# Side-chain requirements for a minibinder against a Bacillus ComFB protein

The binder covers a mostly helical surface of its target, a late competence development ComFB family protein from Bacillus. One target helix presents a nonpolar patch between polar and charged residues, and a neighbouring helix and loop border it. The binder, an 85-residue miniprotein, meets this surface mainly through its first and fourth helices.

Target sequence: MLVNAKEAVMEELFNQYIDQLNMSCLCSRCKEDVLALALNAVKPKYVTDKSKLAYIKAELVDKQKNTSMLVTLAEAARRVNENPHCEQHKKGRG

Starting binder sequence: GSIINFFRTILNLLEDNYKDEDNPALKALKDFLRELIENDDEDSEAFRNFDRFRRIADKLKKEYKDDEAIQKIVKTLIRAFKEAQ

The predicted pose of the binder on its target:
């Protein structure tokens, strides 16, 4: 199988730390926008072997790598807060 | 508003993951962020003092050159300050 190991880890960290990201809107579109911005801001890590995926996830327990991904999520959340695309919450733009 | 919340998030990450680090530049960064958060005024003198932040950032870039998280924190904070100017 071909997977980007960063997708699984980023989504897991996002869900674990979402209360600390200070998002102004928690709808599914805003959550997806944060994840997309964060994933596009990091180098993907493609693997084809299930054992390599488990190994990479174990490496990301390291506080330095965990912190780096959380900073990326925080920056993504800030950008979505500044310009949300879920128009049902911001009707005033007309 | 949102930039102060971002600074609060960054400070919390530093306090959680670098609590036992006694490097003076890292301590200076934490203190600088606390100042910005406690004053809660994007027009404050501290917030507009990019020179002070830049000196702290330059030291961190050198002293933590192999620390991906610190390098990203510095880069992201520089960007946030430039956008708020």
């Amino acid at each position: 199988m071909l997977v980007n190991a960063k997708e699984a880890v980023m989504e897991e960290l996002f869900n674990q730390y979402i209360d600390q990201l200070n998002m102004s809107c928690l709808c599914s579109r805003c959550k997806e926008d944060v994840l997309a911005l964060a994933l596009n801001a990091v180098k993907p890590k493609y693997v084809t072997d299930k054992s390599k995926l488990a190994y990479i996830k174990a490496e990301l327990v390291d506080k330095q790598k965990n912190t780096s991904m959380l900073v990326t999520l925080a920056e993504a959340a800030r950008r979505v807060n500044e310009n949300p695309h879920c128009e049902q919450h911001k009707k005033g733009r007309g | 508003g949102s930039i102060i919340n971002f600074f609060r998030t960054i400070l919390n990450l530093l306090e959680d993951n670098y609590k036992d680090e006694d490097n003076p530049a890292l301590k200076a960064l934490k203190d600088f962020l606390r100042e910005l958060i406690e004053n809660d005024d994007e027009d404050s003198e501290a917030f507009r003092n990019f020179d002070r932040f830049r000196r702290i950032a330059d030291k961190l870039k050198k002293e933590y050159k192999d620390d991906e998280a610190i390098q990203k924190i510095v880069k992201t904070l520089i960007r946030a300050f430039k956008e708020a100017q």

Every structure, and every gain, loss or lack of change in affinity, is computed rather than measured. Each round applies one or two swaps to the best design so far, and only swaps from rounds that improve on it are carried forward.

## Round 1: E68R and R79Y

In the binder's fourth helix, E68 hydrogen-bonds to target S68, while R79 forms a salt bridge with target E75 close to the like-charged target R79. With both replaced, predicted affinity is lower. The new arginine finds no lasting partner, and the tyrosine only grazes target E75, R78 and R79. Losing either polar link could account for the decline.

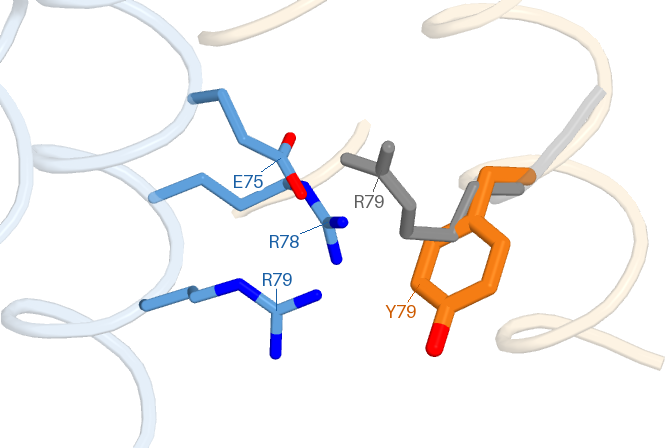
R79Y beside target E75, R78 and R79, with the old side chain gray, the new one orange and target residues blue. Only one of the repeated predictions is pictured each time, with dashes for its possible hydrogen bonds; the text counts only contacts that most of the models share.

## Round 2: I10L and Y18R

Binder I10, in the first helix, rests on target V71, and binder loop residue Y18 brushes target Q64 and T67. These swaps are expected to reduce affinity. Leucine still reaches V71, whereas arginine holds no contact. The cause may be leucine's different shape, the missing aromatic ring, or both.

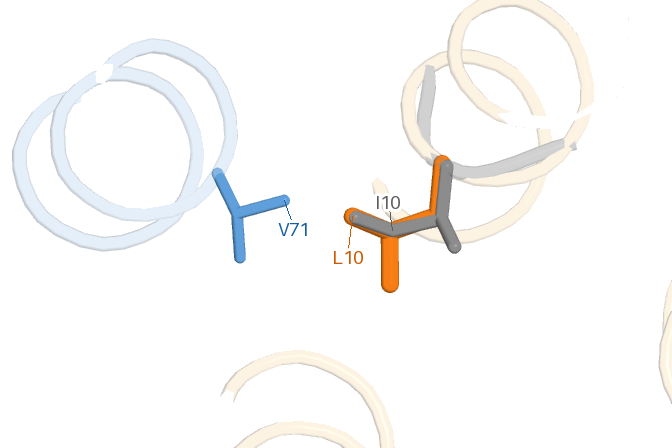
I10L beside target V71.

## Round 3: N17F and D43R

In the first helix, binder N17 lies against target K63 and hydrogen-bonds to target T67; binder D43, in the third, has no stable contact. Predicted affinity is higher, and both swaps are kept. Phenylalanine covers target K63, T67 and L70 and makes a backbone hydrogen bond to K63. Because binder R43 also lacks a partner, nonpolar burial by the ring is the likelier explanation, though the two are not tested apart.

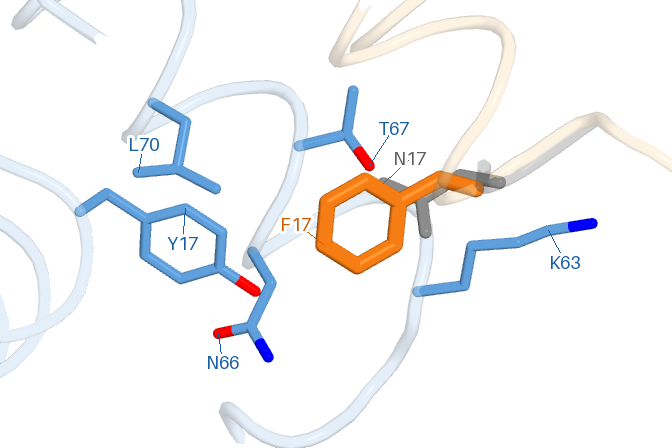
N17F among target Y17, K63, N66, T67 and L70.

## Round 4: T9S

Binder T9, in the first helix, hydrogen-bonds to target N22 and the backbone of target Q20 while touching target L21 and A74. Serine leaves predicted affinity essentially unchanged, so threonine stays. The smaller residue keeps both hydrogen bonds and adds one to the L21 backbone, perhaps offsetting the lost packing.

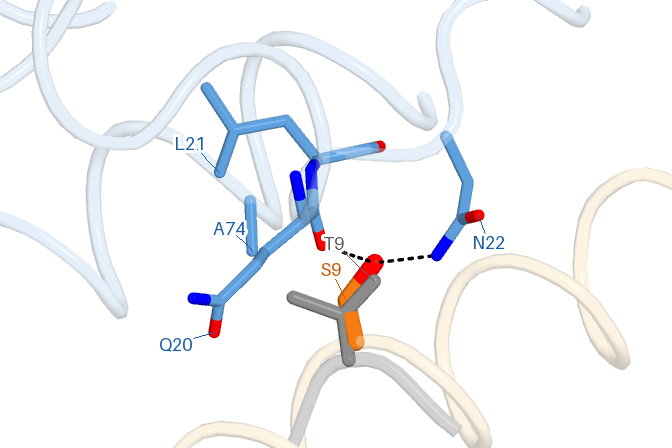
T9S with target Q20, L21, N22 and A74.

## Round 5: T9R and E83W

The same threonine is now replaced along with binder E83, whose salt bridges join the fourth helix to target R78 and R79. Predicted affinity is far lower, and the binder can no longer be placed reliably. Arginine may be too large for the threonine's site, and tryptophan cannot pair with a charge as glutamate does, but their shares of the loss are unknown.

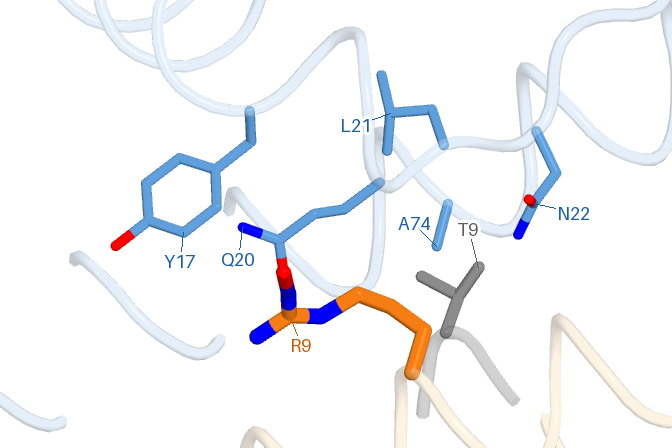
T9R with target Y17, Q20, L21, N22 and A74.

## Round 6: R8K and N12T

Along the binder's first helix, R8 has no persistent contact and N12 only skims target Q20. Together the swaps are expected to enhance affinity, and both enter the best design so far. Threonine settles against Q20 and lysine lightly touches target N22, although binder F17 loses its contact with target T67. The closer fit at Q20 is a plausible cause, but neither swap is isolated.

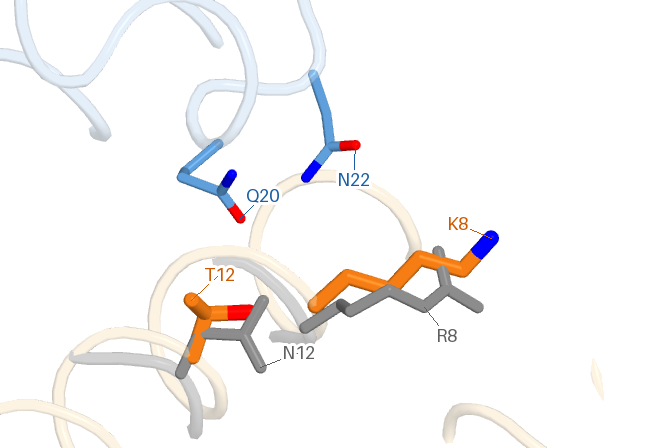
N12T and R8K beside target Q20 and N22.

## Round 7: Y18R and D66A

Both are binder loop residues: Y18 now leans on target K63, and D66 grazes target Q64. Predicted affinity is much lower. Arginine only brushes target Q64 and T67, and alanine has no steady partner. Binder F17 also loses its hydrogen bond to K63, and binder D67 and A69 no longer press on Q64. Y18R has featured in two unfavourable pairs, which suggests, without proving, that the ring matters.

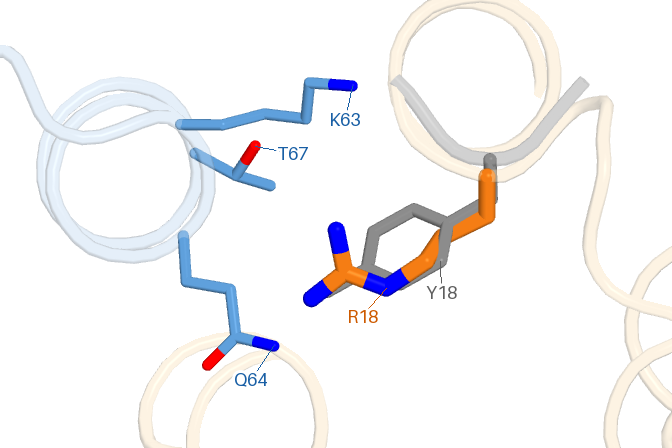
Y18R near target K63, Q64 and T67.

## Round 8: E68L

Binder E68, which touches and hydrogen-bonds to target S68, is changed alone. The predicted effect on affinity is neutral, and glutamate remains. Leucine gives up S68 but makes a backbone hydrogen bond to target Q64, so the glutamate's bond appears replaceable.

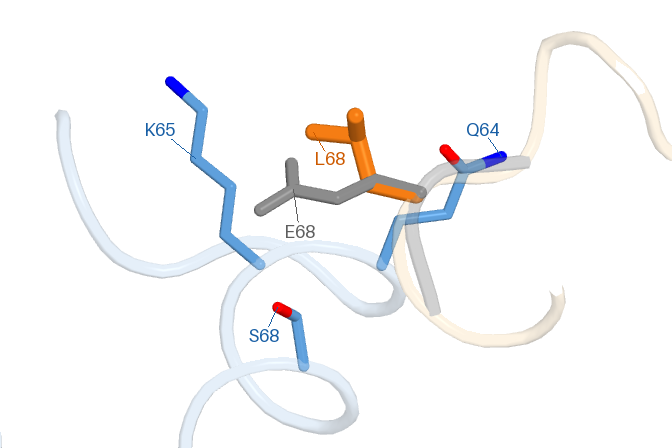
E68L with target Q64, K65 and S68.

## Round 9: N5K

Early in the first helix, binder N5 meets target N22 through packing and a backbone hydrogen bond. Predicted affinity is about the same with lysine, which is not adopted. Both contacts survive and a hydrogen bond to target S24 appears. Restraining a long, flexible side chain may cost as much as that bond returns.

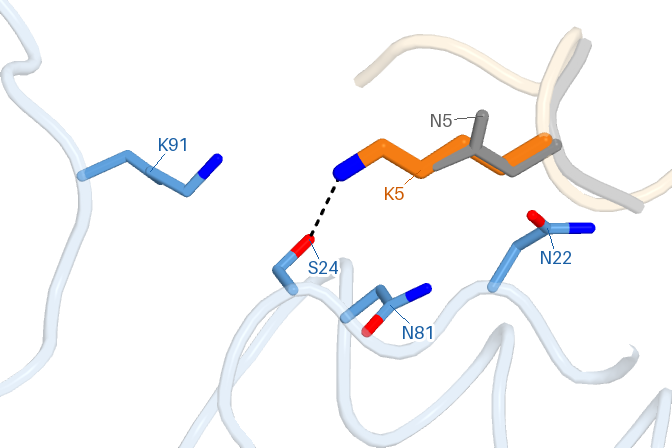
N5K with target N22, S24, N81 and K91.

## Round 10: A80Y

Binder A80, in the fourth helix, makes only glancing contact with target R78. Tyrosine here is expected to reduce affinity. It lies against R78 and hydrogen-bonds to it, and binder S2 gains a bond to target E82, but binder E83 loses its salt bridges to target R78 and R79. The new contacts apparently displace more valuable ones.

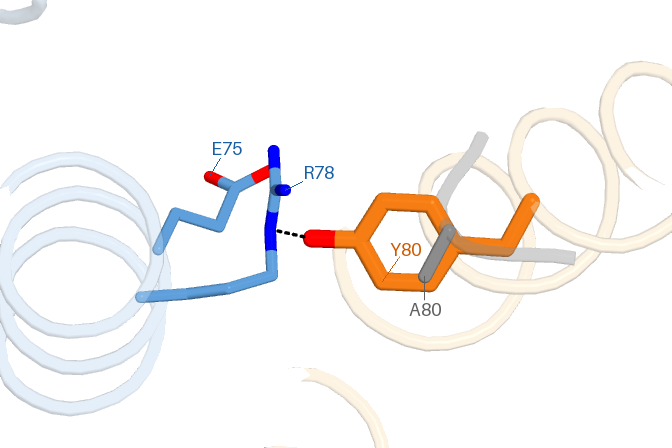
A80Y beside target E75 and R78.

## Round 11: T9I and F17W

Binder T9 hydrogen-bonds to target Q20, L21 and N22, while binder F17 rests on target Y17, K63 and L70. After these swaps, predicted affinity is far lower and no dependable model of the complex emerges. Isoleucine lacks the threonine's hydroxyl, and tryptophan may overfill the phenylalanine's site; either could be responsible.

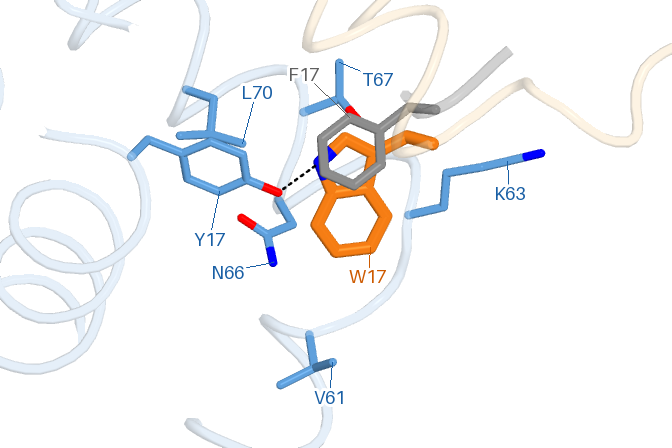
F17W among target Y17, V61, K63, N66, T67 and L70.

## Round 12: A69G

Near the start of the fourth helix, binder A69 sits against target Q64, T67 and S68. Removing its methyl group gives higher predicted affinity, and glycine is carried forward.

Glycine itself scarcely touches those residues. Elsewhere, binder F17 reaches target N66, binder Y18 reaches target T67, and binder E68 gains a backbone hydrogen bond to target Q64, while hydrogen bonds to target K63 and S68 are lost. The smaller residue probably lets its neighbours settle into a better overall fit.

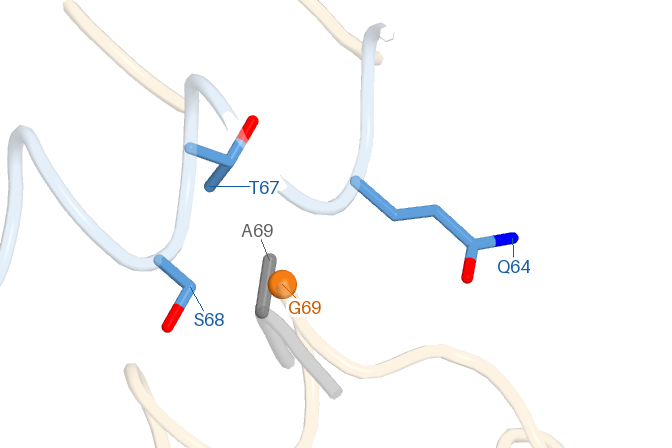
A69G facing target Q64, T67 and S68.

## Round 13: S2A and T9S

Binder S2, at the start of the first helix, hydrogen-bonds to target E82, and binder T9 retains its bonds to target Q20 and N22. Predicted affinity holds level, so neither swap is kept. Alanine contacts target N81 and E82, and serine again trades packing for a bond to the target L21 backbone. The hydroxyl at binder position 2 seems dispensable.

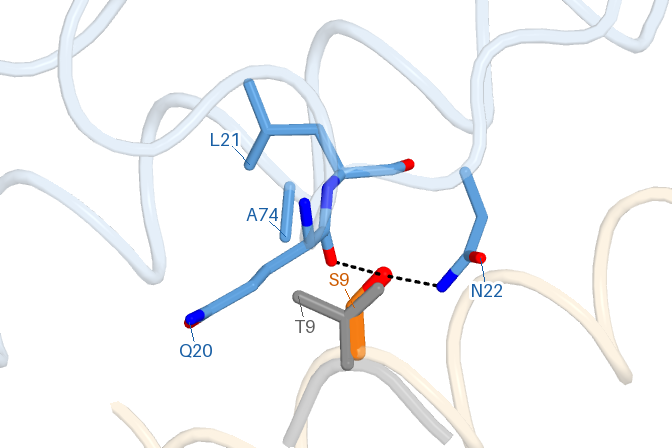
T9S among target Q20, L21, N22 and A74.

## Round 14: E21F and I73L

Binder loop residue E21 forms a salt bridge with target K63, and binder I73, in the fourth helix, spans target T67 and V71. For this pair, predicted affinity is lower. Phenylalanine only skims K63 and leucine keeps V71 alone, although binder F17 regains its backbone bond to K63. The lost charge pair, the reduced packing or both may explain the result.

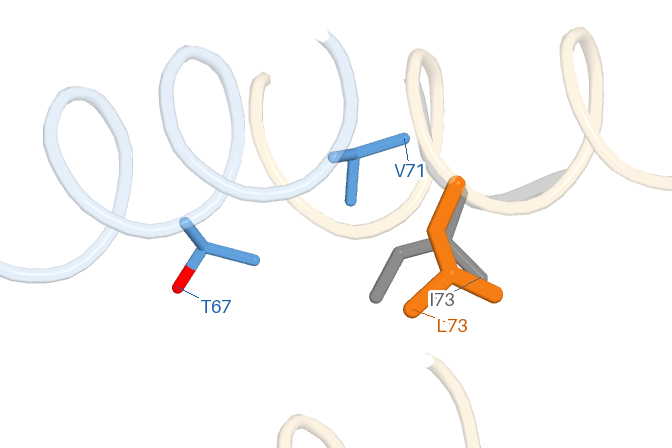
I73L beside target T67 and V71.

## Round 15: F17M and D66E

Binder F17 now contacts target Y17, K63, N66 and L70, while binder D66 brushes target Q64. Little change in affinity is expected, and the swaps are set aside. Methionine retains only K63, and glutamate has no stable partner. The contacts do not explain why so much packing is lost so cheaply.

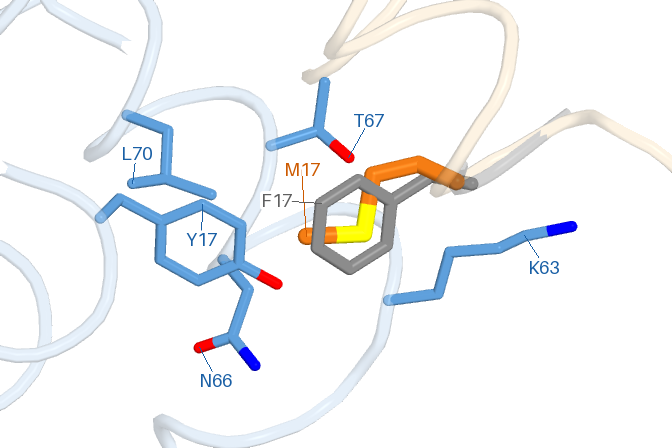
F17M with target Y17, K63, N66, T67 and L70.

## Round 16: F17Y

The same binder phenylalanine, lying across target Y17, K63, N66 and L70, gains a hydroxyl. Predicted affinity is similar, and phenylalanine stays. Tyrosine preserves these contacts, and binder D16 gains a hydrogen bond to target Y17. The site seems to accommodate the hydroxyl without rewarding it.

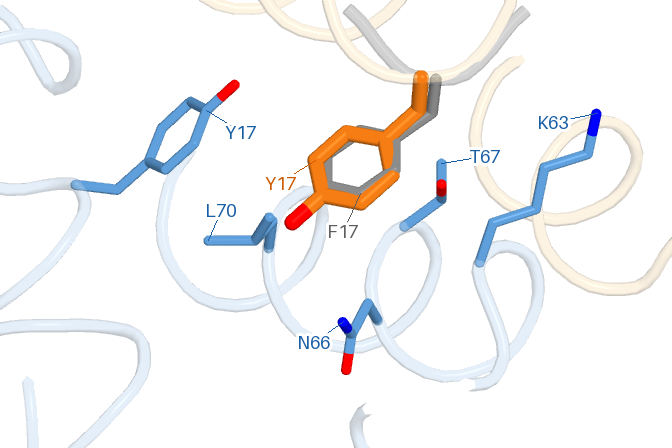
F17Y among target Y17, K63, N66, T67 and L70.

## Round 17: L13I

Binder L13, in the first helix, covers target L70 and V71. Its isomer makes no appreciable difference to predicted affinity and is not retained. Isoleucine touches the same pair, while binder K72 gains contact with target T72. Either branching pattern appears to suit this nonpolar spot.

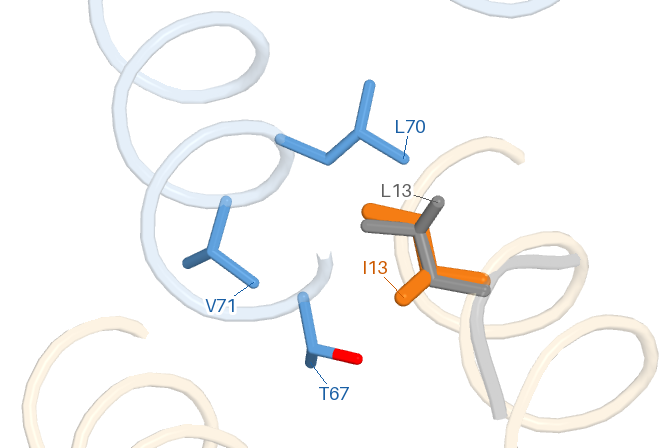
L13I beside target T67, L70 and V71.

## Round 18: G69Y and A80D

Binder G69 lightly touches target Q64, T67 and S68, as binder A80 does target R78. The swaps are expected to reduce affinity sharply, and the binder's placement becomes uncertain. Tyrosine may wedge the helices apart, consistent with glycine outperforming alanine, but aspartate close to binder E83 could also contribute.

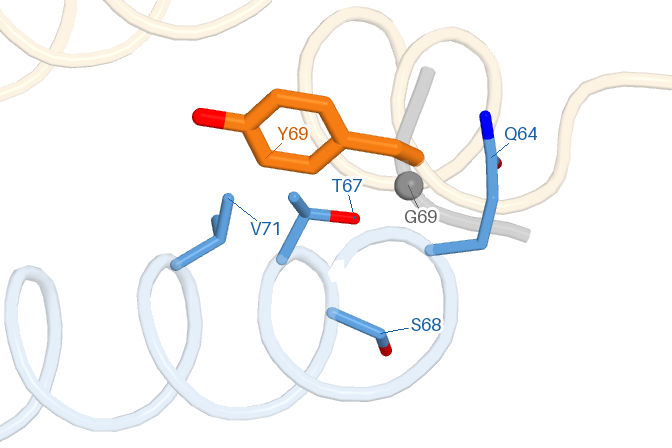
G69Y facing target Q64, T67, S68 and V71.

## The resulting design and what the target favors

The best design overall comes from round 12 and carries R8K, N12T, N17F, D43R and A69G. Its predicted affinity is far higher than that of the starting binder, and its interface is modelled with confidence.

Final binder sequence: GSIINFFKTILTLLEDFYKDEDNPALKALKDFLRELIENDDERSEAFRNFDRFRRIADKLKKEYKDDEGIQKIVKTLIRAFKEAQ

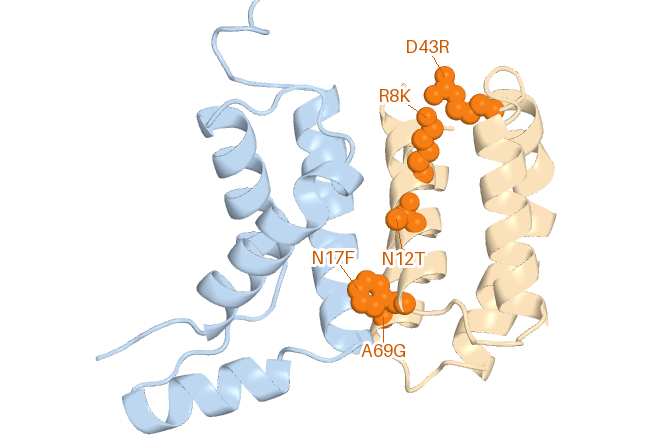
The final complex, with the target pale blue, the binder pale orange and side chains that differ from the start as orange spheres.

The predictions favor a nonpolar centre, with binder F6, I10, L13, I73 and T76 covering target L70, V71 and A74. Beside target K63, they favor a sizeable, largely nonpolar residue at binder position 17, where phenylalanine, tyrosine and methionine fare alike. At binder position 69, glycine is the best residue tried.

Around this centre, they favor a small hydroxyl-bearing residue at binder position 9, facing target Q20 and N22. Paired swaps also tentatively support threonine at binder position 12, tyrosine at 18, and glutamates at 21 and 83, the first opposite target K63 and the second opposite target R78 and R79.

The clearest change to avoid is tyrosine at binder position 80, which gains contacts at the expense of neighbouring salt bridges. On the weaker evidence of paired swaps, the predictions also disfavor bulk at binder position 69, arginine at 18, larger residues without a hydroxyl at 9, and aromatic rings in place of the binder's salt-bridging side chains.